# Mutating a nanobody against a Bacillus helix-turn-helix protein

The target is a helix-turn-helix domain-containing protein from Bacillus.

Target sequence: MSNAEGLRVLVDIDDLPTHQQIRVKRVAEGLTQTHLVELLGLPNVPFLSYIETGAKPIPKWLETGMKRYLYEEVYKDGQLQKNVD

Starting nanobody, numbered sequentially along the chain: EVQLVESGGGLVQPGGSLTLSCAASGSIADANVMAWYRQAPGKKRELVAGINSLGLLNYMDSVKGRFTISRDNAKNSVYLQMNSLRAEDTAVYYCTATFLLRRPRRVVLYWGQGTLVTVSS

Predicted structure:
Amino acid sequence: MSNAEGLRVLVDIDDLPTHQQIRVKRVAEGLTQTHLVELLGLPNVPFLSYIETGAKPIPKWLETGMKRYLYEEVYKDGQLQKNVD
Amino acid sequence: EVQLVESGGGLVQPGGSLTLSCAASGSIADANVMAWYRQAPGKKRELVAGINSLGLLNYMDSVKGRFTISRDNAKNSVYLQMNSLRAEDTAVYYCTATFLLRRPRRVVLYWGQGTLVTVSS
């Protein structure tokens, strides 16, 4: 048997701190920072970048929208997938 | 599940060119990211080039301008065009596919078996 299946690496998003969950989910969905800024109505890319690195906390006004993004929404090709639970 | 098979590796002189191919047995149209990694003996595996589902490209600095990743969902394949090859490009090159799963929320990375590229005079 060849090693055709390769090494599988699993990252459980729920095990990560929130700022890393945002970045990991965004990257895994294939979204750019610019796209996520537009999707969430954020001020600009540097704002998102500071949140993703953990350099600044998620401000209170963004908490609800960010929780929706993290736990309720799934995007592919920049489009919200309608068949998510 | 996805199985990835790389081909096109071989021996090439410095300054030469080589095209790596990655054939998938499952649909890569559903993959969030396709990428090439490489590992030289005694070194850590490193990301060489990636392409996401939107066509956004990411290259490591040392290969920018020399390597080009491309993705053909109709042929279920990913390619790495390598030009102006250098001795430091000698490595085993691995094709990868990244998927975001929903229950549990999990990122899965599939890897191929690798193809050897040797750049030598």

Every structure and binding outcome described here comes from computation, with no experimental measurement behind it.

## 1. What does L100->T do in the binder's CDR3?

Predicted affinity falls, so the starting design remains the parent, the best design so far. L100 rests against target K25 and E29, while the mutant cannot be placed reliably. The shorter, more polar threonine may cover the hydrocarbon parts of those side chains less well.

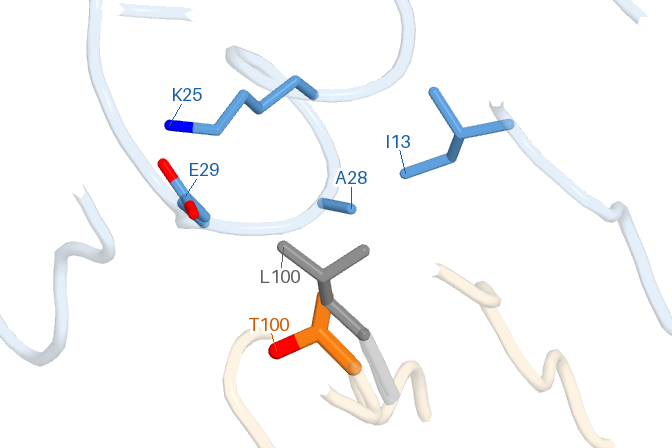
L100->T, with the old side chain in gray, the new one in orange and target I13, K25, A28 and E29 in blue. Each close-up shows one of several predicted models, with close polar atoms joined by dashes; some don't hold up in repeat predictions, and the text doesn't count them.

## 2. How does D30->N/R103->D fare?

This mutant is predicted to bind worse. In the parent, D30 in CDR1 forms a salt bridge with target K76, and R103 in CDR3 with target D85. The mutant's placement is uncertain, but losing either charge pairing could explain the drop.

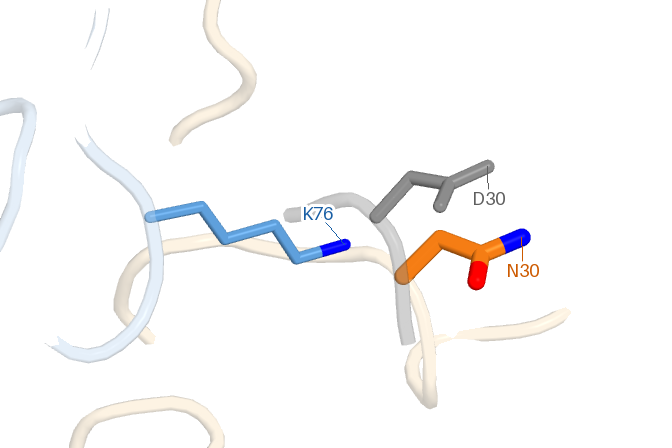
D30->N beside target K76.

## 3. What follows from N32->I in CDR1?

The mutant comes out behind in the prediction. N32 only grazes target A28 and E29, and no dependable arrangement emerges with isoleucine, so the contacts leave the loss unexplained.

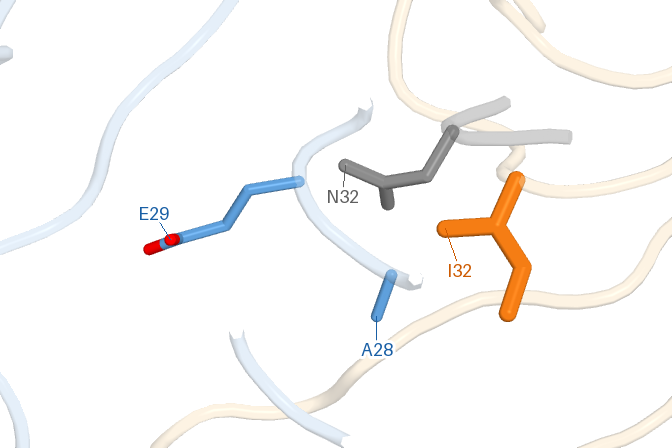
N32->I with target A28 and E29.

## 4. What happens with R105->I in CDR3?

Predicted affinity falls sharply. R105 pairs its backbone with target I13, forms a salt bridge with D14, hydrogen-bonds to Q21 and the L70 backbone, and lies against Y71. Isoleucine has no charge or side-chain hydrogen-bond donors, a plausible cause, although the mutant's position is uncertain.

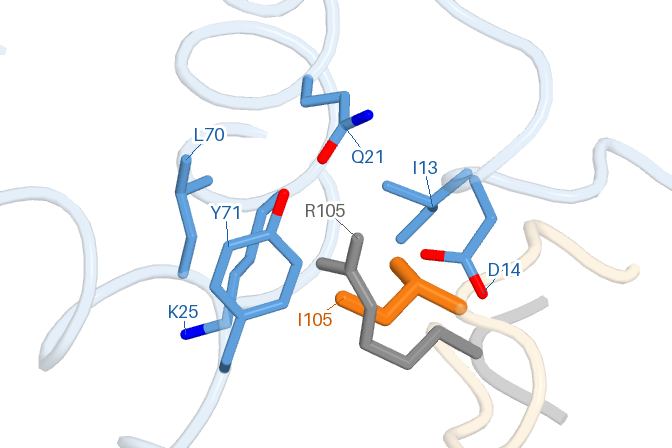
R105->I laid onto the parent's pose, with target I13, D14, Q21, L70 and Y71.

## 5. How does N58->Q in CDR2 compare?

This mutant is predicted to bind better and becomes the parent. N58 has no lasting contact, whereas the longer glutamine just reaches target loop residues G30 and T32. Binder R103 also gains a hydrogen bond to the backbone of target D85. Extra reach may help, though such light contact is thin evidence.

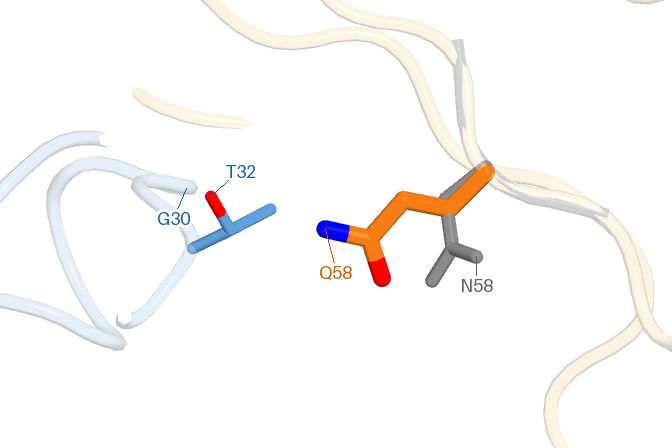
N58->Q near target G30 and T32, with the old binder laid onto the new pose.

## 6. What does Y110->L change in CDR3?

By the model, the mutant is less likely to bind. Y110 lies against target R8, while leucine only brushes target L7. A flat ring probably suits the arginine better. New contacts from binder L54 to target L31 and binder R105 to target D14 do not compensate.

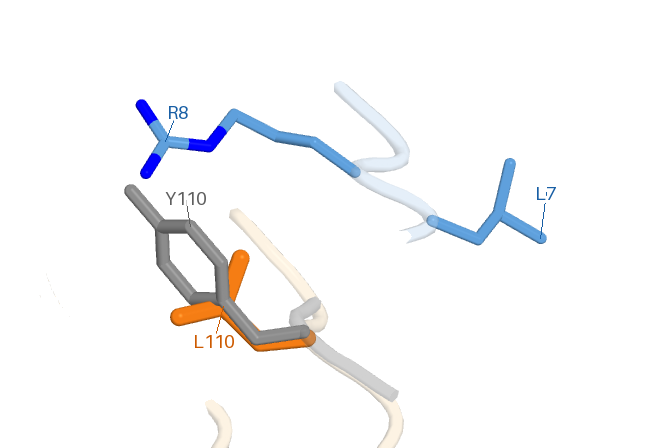
Y110->L with target L7 and R8.

## 7. Does V107->I in CDR3 shift the prediction?

Predicted affinity is about the same, and the parent stays. Both residues pair their backbone with target V11 and touch I13 and A28. Isoleucine also reaches target V24, suggesting that this hydrophobic patch has room for a larger side chain.

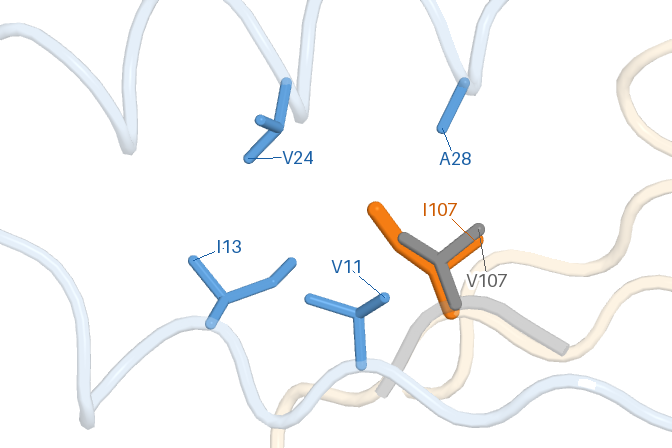
V107->I with target V11, I13, V24 and A28.

## 8. What comes of V33->L/R105->F?

The mutant comes out far behind in the prediction. In CDR1, V33 skims target V27 through G30, and leucine settles against G30. F105 keeps the backbone bond to target I13 and touches K25 and Y71, but loses the polar links to D14, Q21 and L70. Binder R103 also loses its bond to target D85. Losing arginine is the likelier cause, given mutant 4, though neither mutation is tested alone.

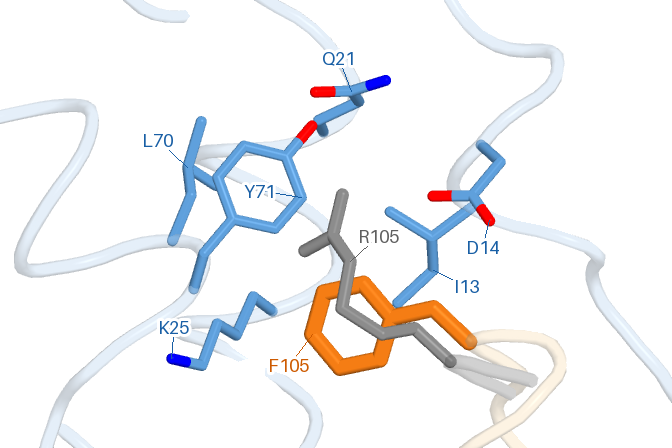
R105->F with target I13, D14, Q21, K25, L70 and Y71.

## 9. How does L100->Y/Y110->F fare in CDR3?

It is predicted to bind far worse. Y100 keeps target K25, loses E29 and adds I13, A28 and V74, while F110 still lies against target R8. Binder E1 gains a salt bridge to that arginine, but binder L54 and L56 lose target G78 and H35. The bulkier Y100 might displace CDR2, or the missing hydroxyl at 110 might matter.

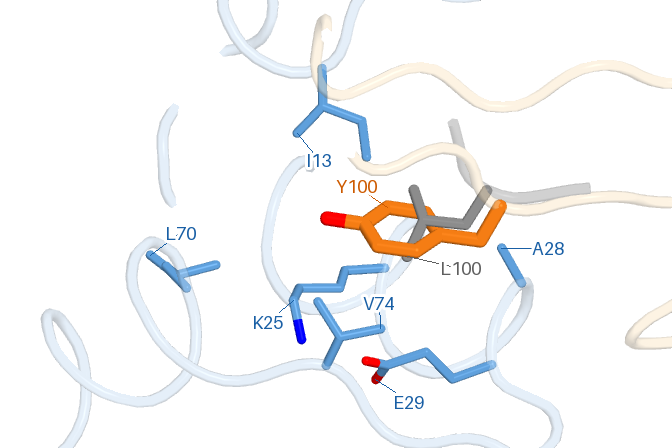
L100->Y with target I13, K25, A28, E29 and V74.

## 10. What is the effect of N52->D/R103->G?

Predicted affinity falls steeply. N52 in CDR2 hydrogen-bonds to the backbone of target E29 and G30, and binder R103 to that of target D85. Aspartate lacks asparagine's side-chain donor, and glycine has no side chain to offer. Either could be responsible, and the mutant has no reliable placement to inspect.

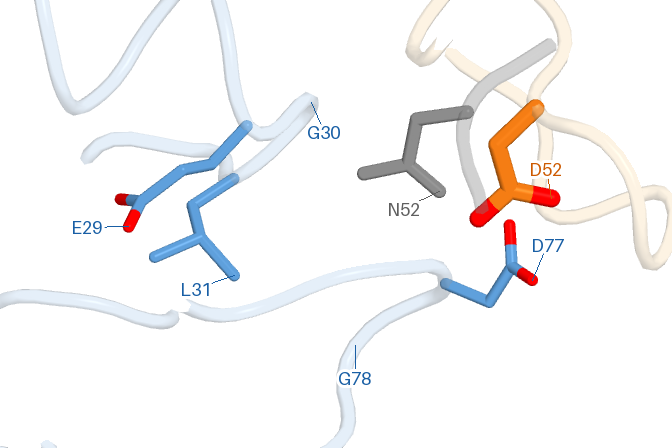
N52->D with target E29, G30, L31, D77 and G78.

## 11. Where does N32->H/R105->Y land?

This mutant is far less likely to bind, by the model, and its position is unresolved. Binder N32 has only faint contact with target A28, E29 and Y75. Tyrosine cannot reproduce the salt bridge from R105 to target D14, which fits the earlier losses, but histidine may contribute too.

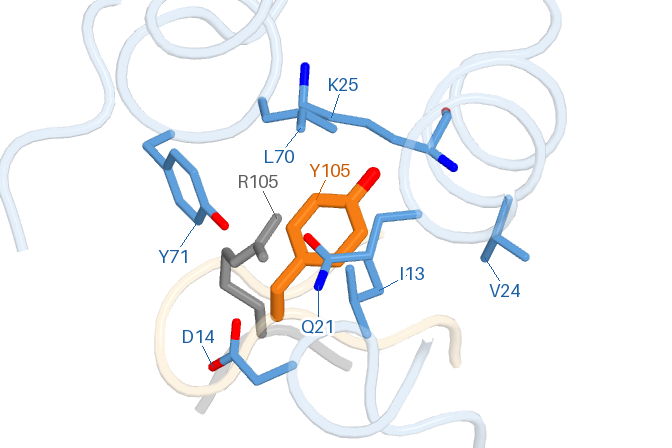
R105->Y laid onto the parent's pose, with target I13, D14, Q21, L70 and Y71.

## 12. What does R106->L do in CDR3?

The prediction is essentially level, so the parent stays. Leucine trades a salt bridge with target D12 for close contact with V9 and D12, and binder R103 loses its bond to target D85. A positive charge at 106 appears dispensable.

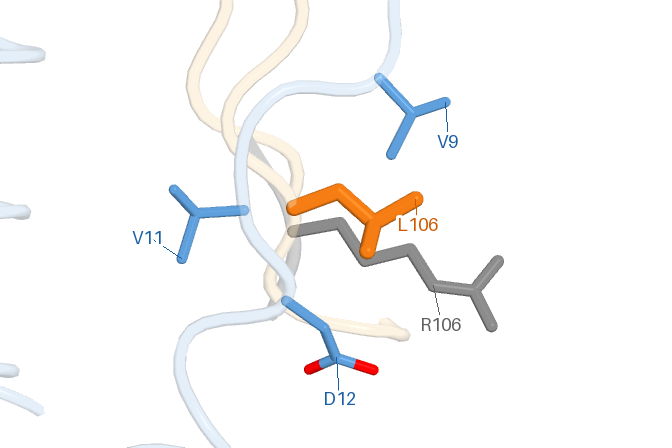
R106->L with target V9, V11 and D12.

## 13. How does L100->R/V108->D in CDR3 compare?

The mutant is predicted to bind much worse. L100 sits against target K25 and E29, and V108 against R8 and L10 on the target's strand. Burying a charge at either site may be costly, but no trustworthy complex emerges, and the mutations' effects cannot be separated.

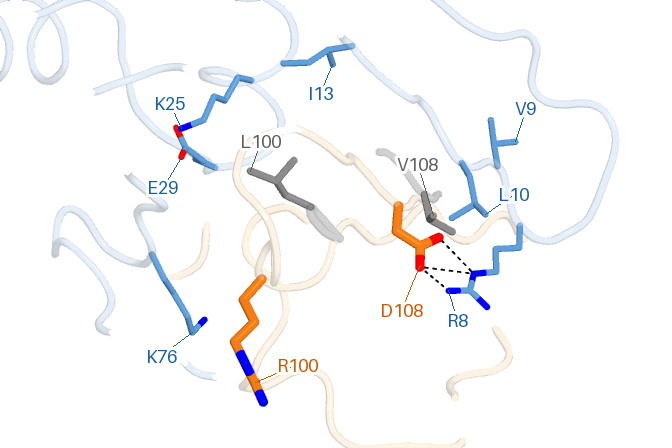
L100->R/V108->D with target R8, L10, K25 and E29.

## 14. What happens with R105->W?

Predicted affinity falls a long way. Tryptophan keeps the backbone pairing with target I13, touches K25, L70 and Y71, and makes a backbone hydrogen bond with D14. Binder L100 also gains target A28. Yet the D14 salt bridge and the hydrogen bonds to Q21 and L70 vanish, suggesting that bulk cannot replace arginine's polar network.

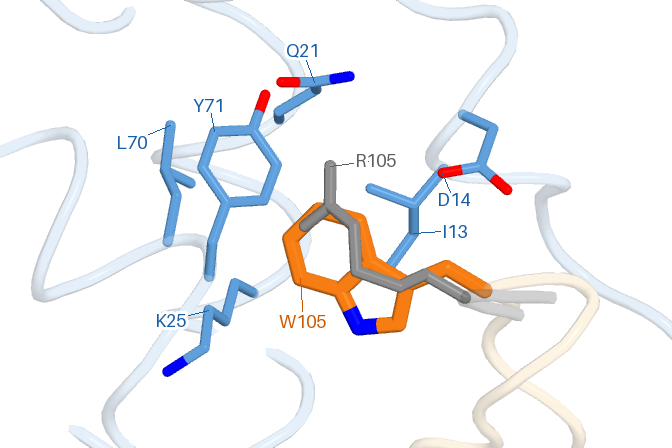
R105->W with target I13, D14, Q21, K25, L70 and Y71.

## 15. Does R102->G in CDR3 shift the prediction?

The mutant is about as likely to bind, by the model, and is not kept. R102 only skims target V74, Q81, N83 and D85, and glycine makes no lasting contact. This arginine seems to contribute little.

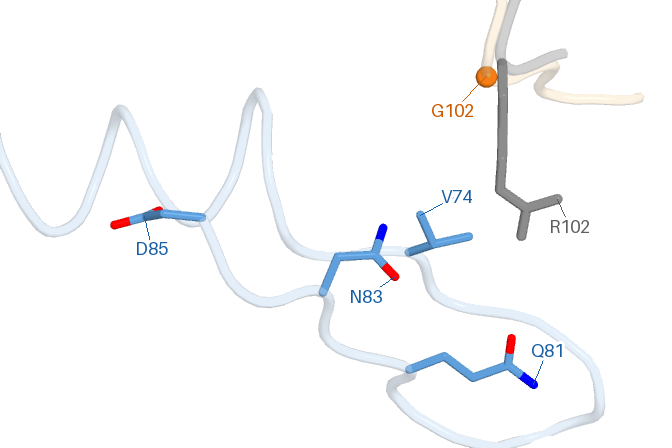
R102->G with target V74, Q81, N83 and D85.

## 16. What comes of L57->P/V107->F?

The mutant comes out ahead in the prediction and becomes the parent. Position 57 in CDR2 has no persistent target contact before or after. F107 keeps the backbone bond to target V11 and the contact with A28, while leaving I13 for close contact with V11 and V24.

Binder N32 gains hydrogen bonds to the backbone of target A28 and E29, and binder Q58 to target R26. Binder L54, L56 and R103 lose their respective links to target G78, H35 and the D85 backbone. The ring may fill the hydrophobic patch better, or proline may reshape CDR2, so neither earns sole credit.

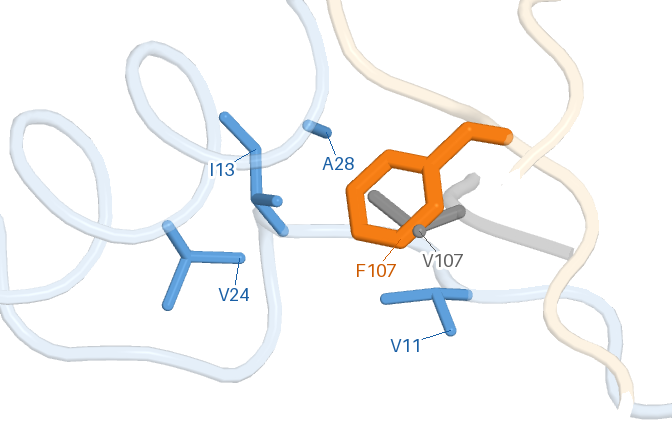
V107->F with target V11, I13, V24 and A28.

## 17. How does R106->Q fare in CDR3?

Predicted affinity rises, and the mutation is kept. Glutamine stays against target D12 and replaces the salt bridge with a hydrogen bond. Since leucine was level with arginine in an earlier parent, a neutral polar group may suit this site, though the contacts do not show why.

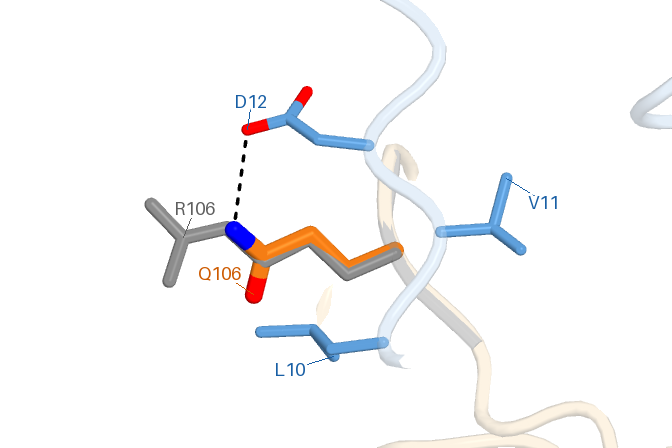
R106->Q with target L10, V11 and D12.

## What this target wants from a binder

The best design carries L57->P/N58->Q/R106->Q/V107->F. It is predicted to bind far better than the start, with a confidently modelled interface.

Final sequence: EVQLVESGGGLVQPGGSLTLSCAASGSIADANVMAWYRQAPGKKRELVAGINSLGLPQYMDSVKGRFTISRDNAKNSVYLQMNSLRAEDTAVYYCTATFLLRRPRQFVLYWGQGTLVTVSS

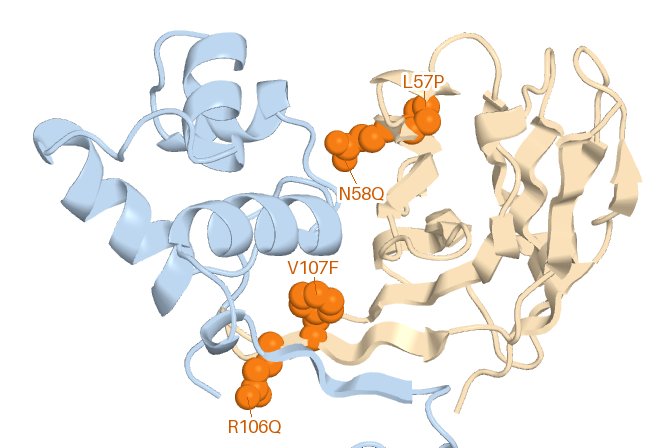
The final complex, with the target in pale blue, the binder in pale orange and the side chains that differ from the start as orange spheres.

The predictions favor a CDR3 that runs alongside the target's strand, with binder R105, F107, L109 and framework W111 bonding backbone to backbone with target I13, V11, V9 and L7. Position 105 shows the clearest preference: arginine, which engages target D14, Q21 and L70. Every mutant with isoleucine or an aromatic residue there falls far behind, even when the backbone pairing survives.

Nearby, the model favors glutamine at 106, a hydrophobic side chain at 107 facing target V24 and A28, and tyrosine at 110 against target R8. Binder L100 and V108 are best left aliphatic, though the evidence for 108 comes only from a double mutant. Outside CDR3, the favored design uses the neutral amides N32, N52 and Q58 to hydrogen-bond with the target's helix end and loop, from R26 to L31.

The predictions argue against replacing R105, putting isoleucine at 32 or removing the ring at 110. Double mutants that add charge at 52, 100 or 108, or remove R103, also fall behind. The arginines at 102 and 106 appear replaceable, so a modelled salt bridge alone does not show that a residue is needed.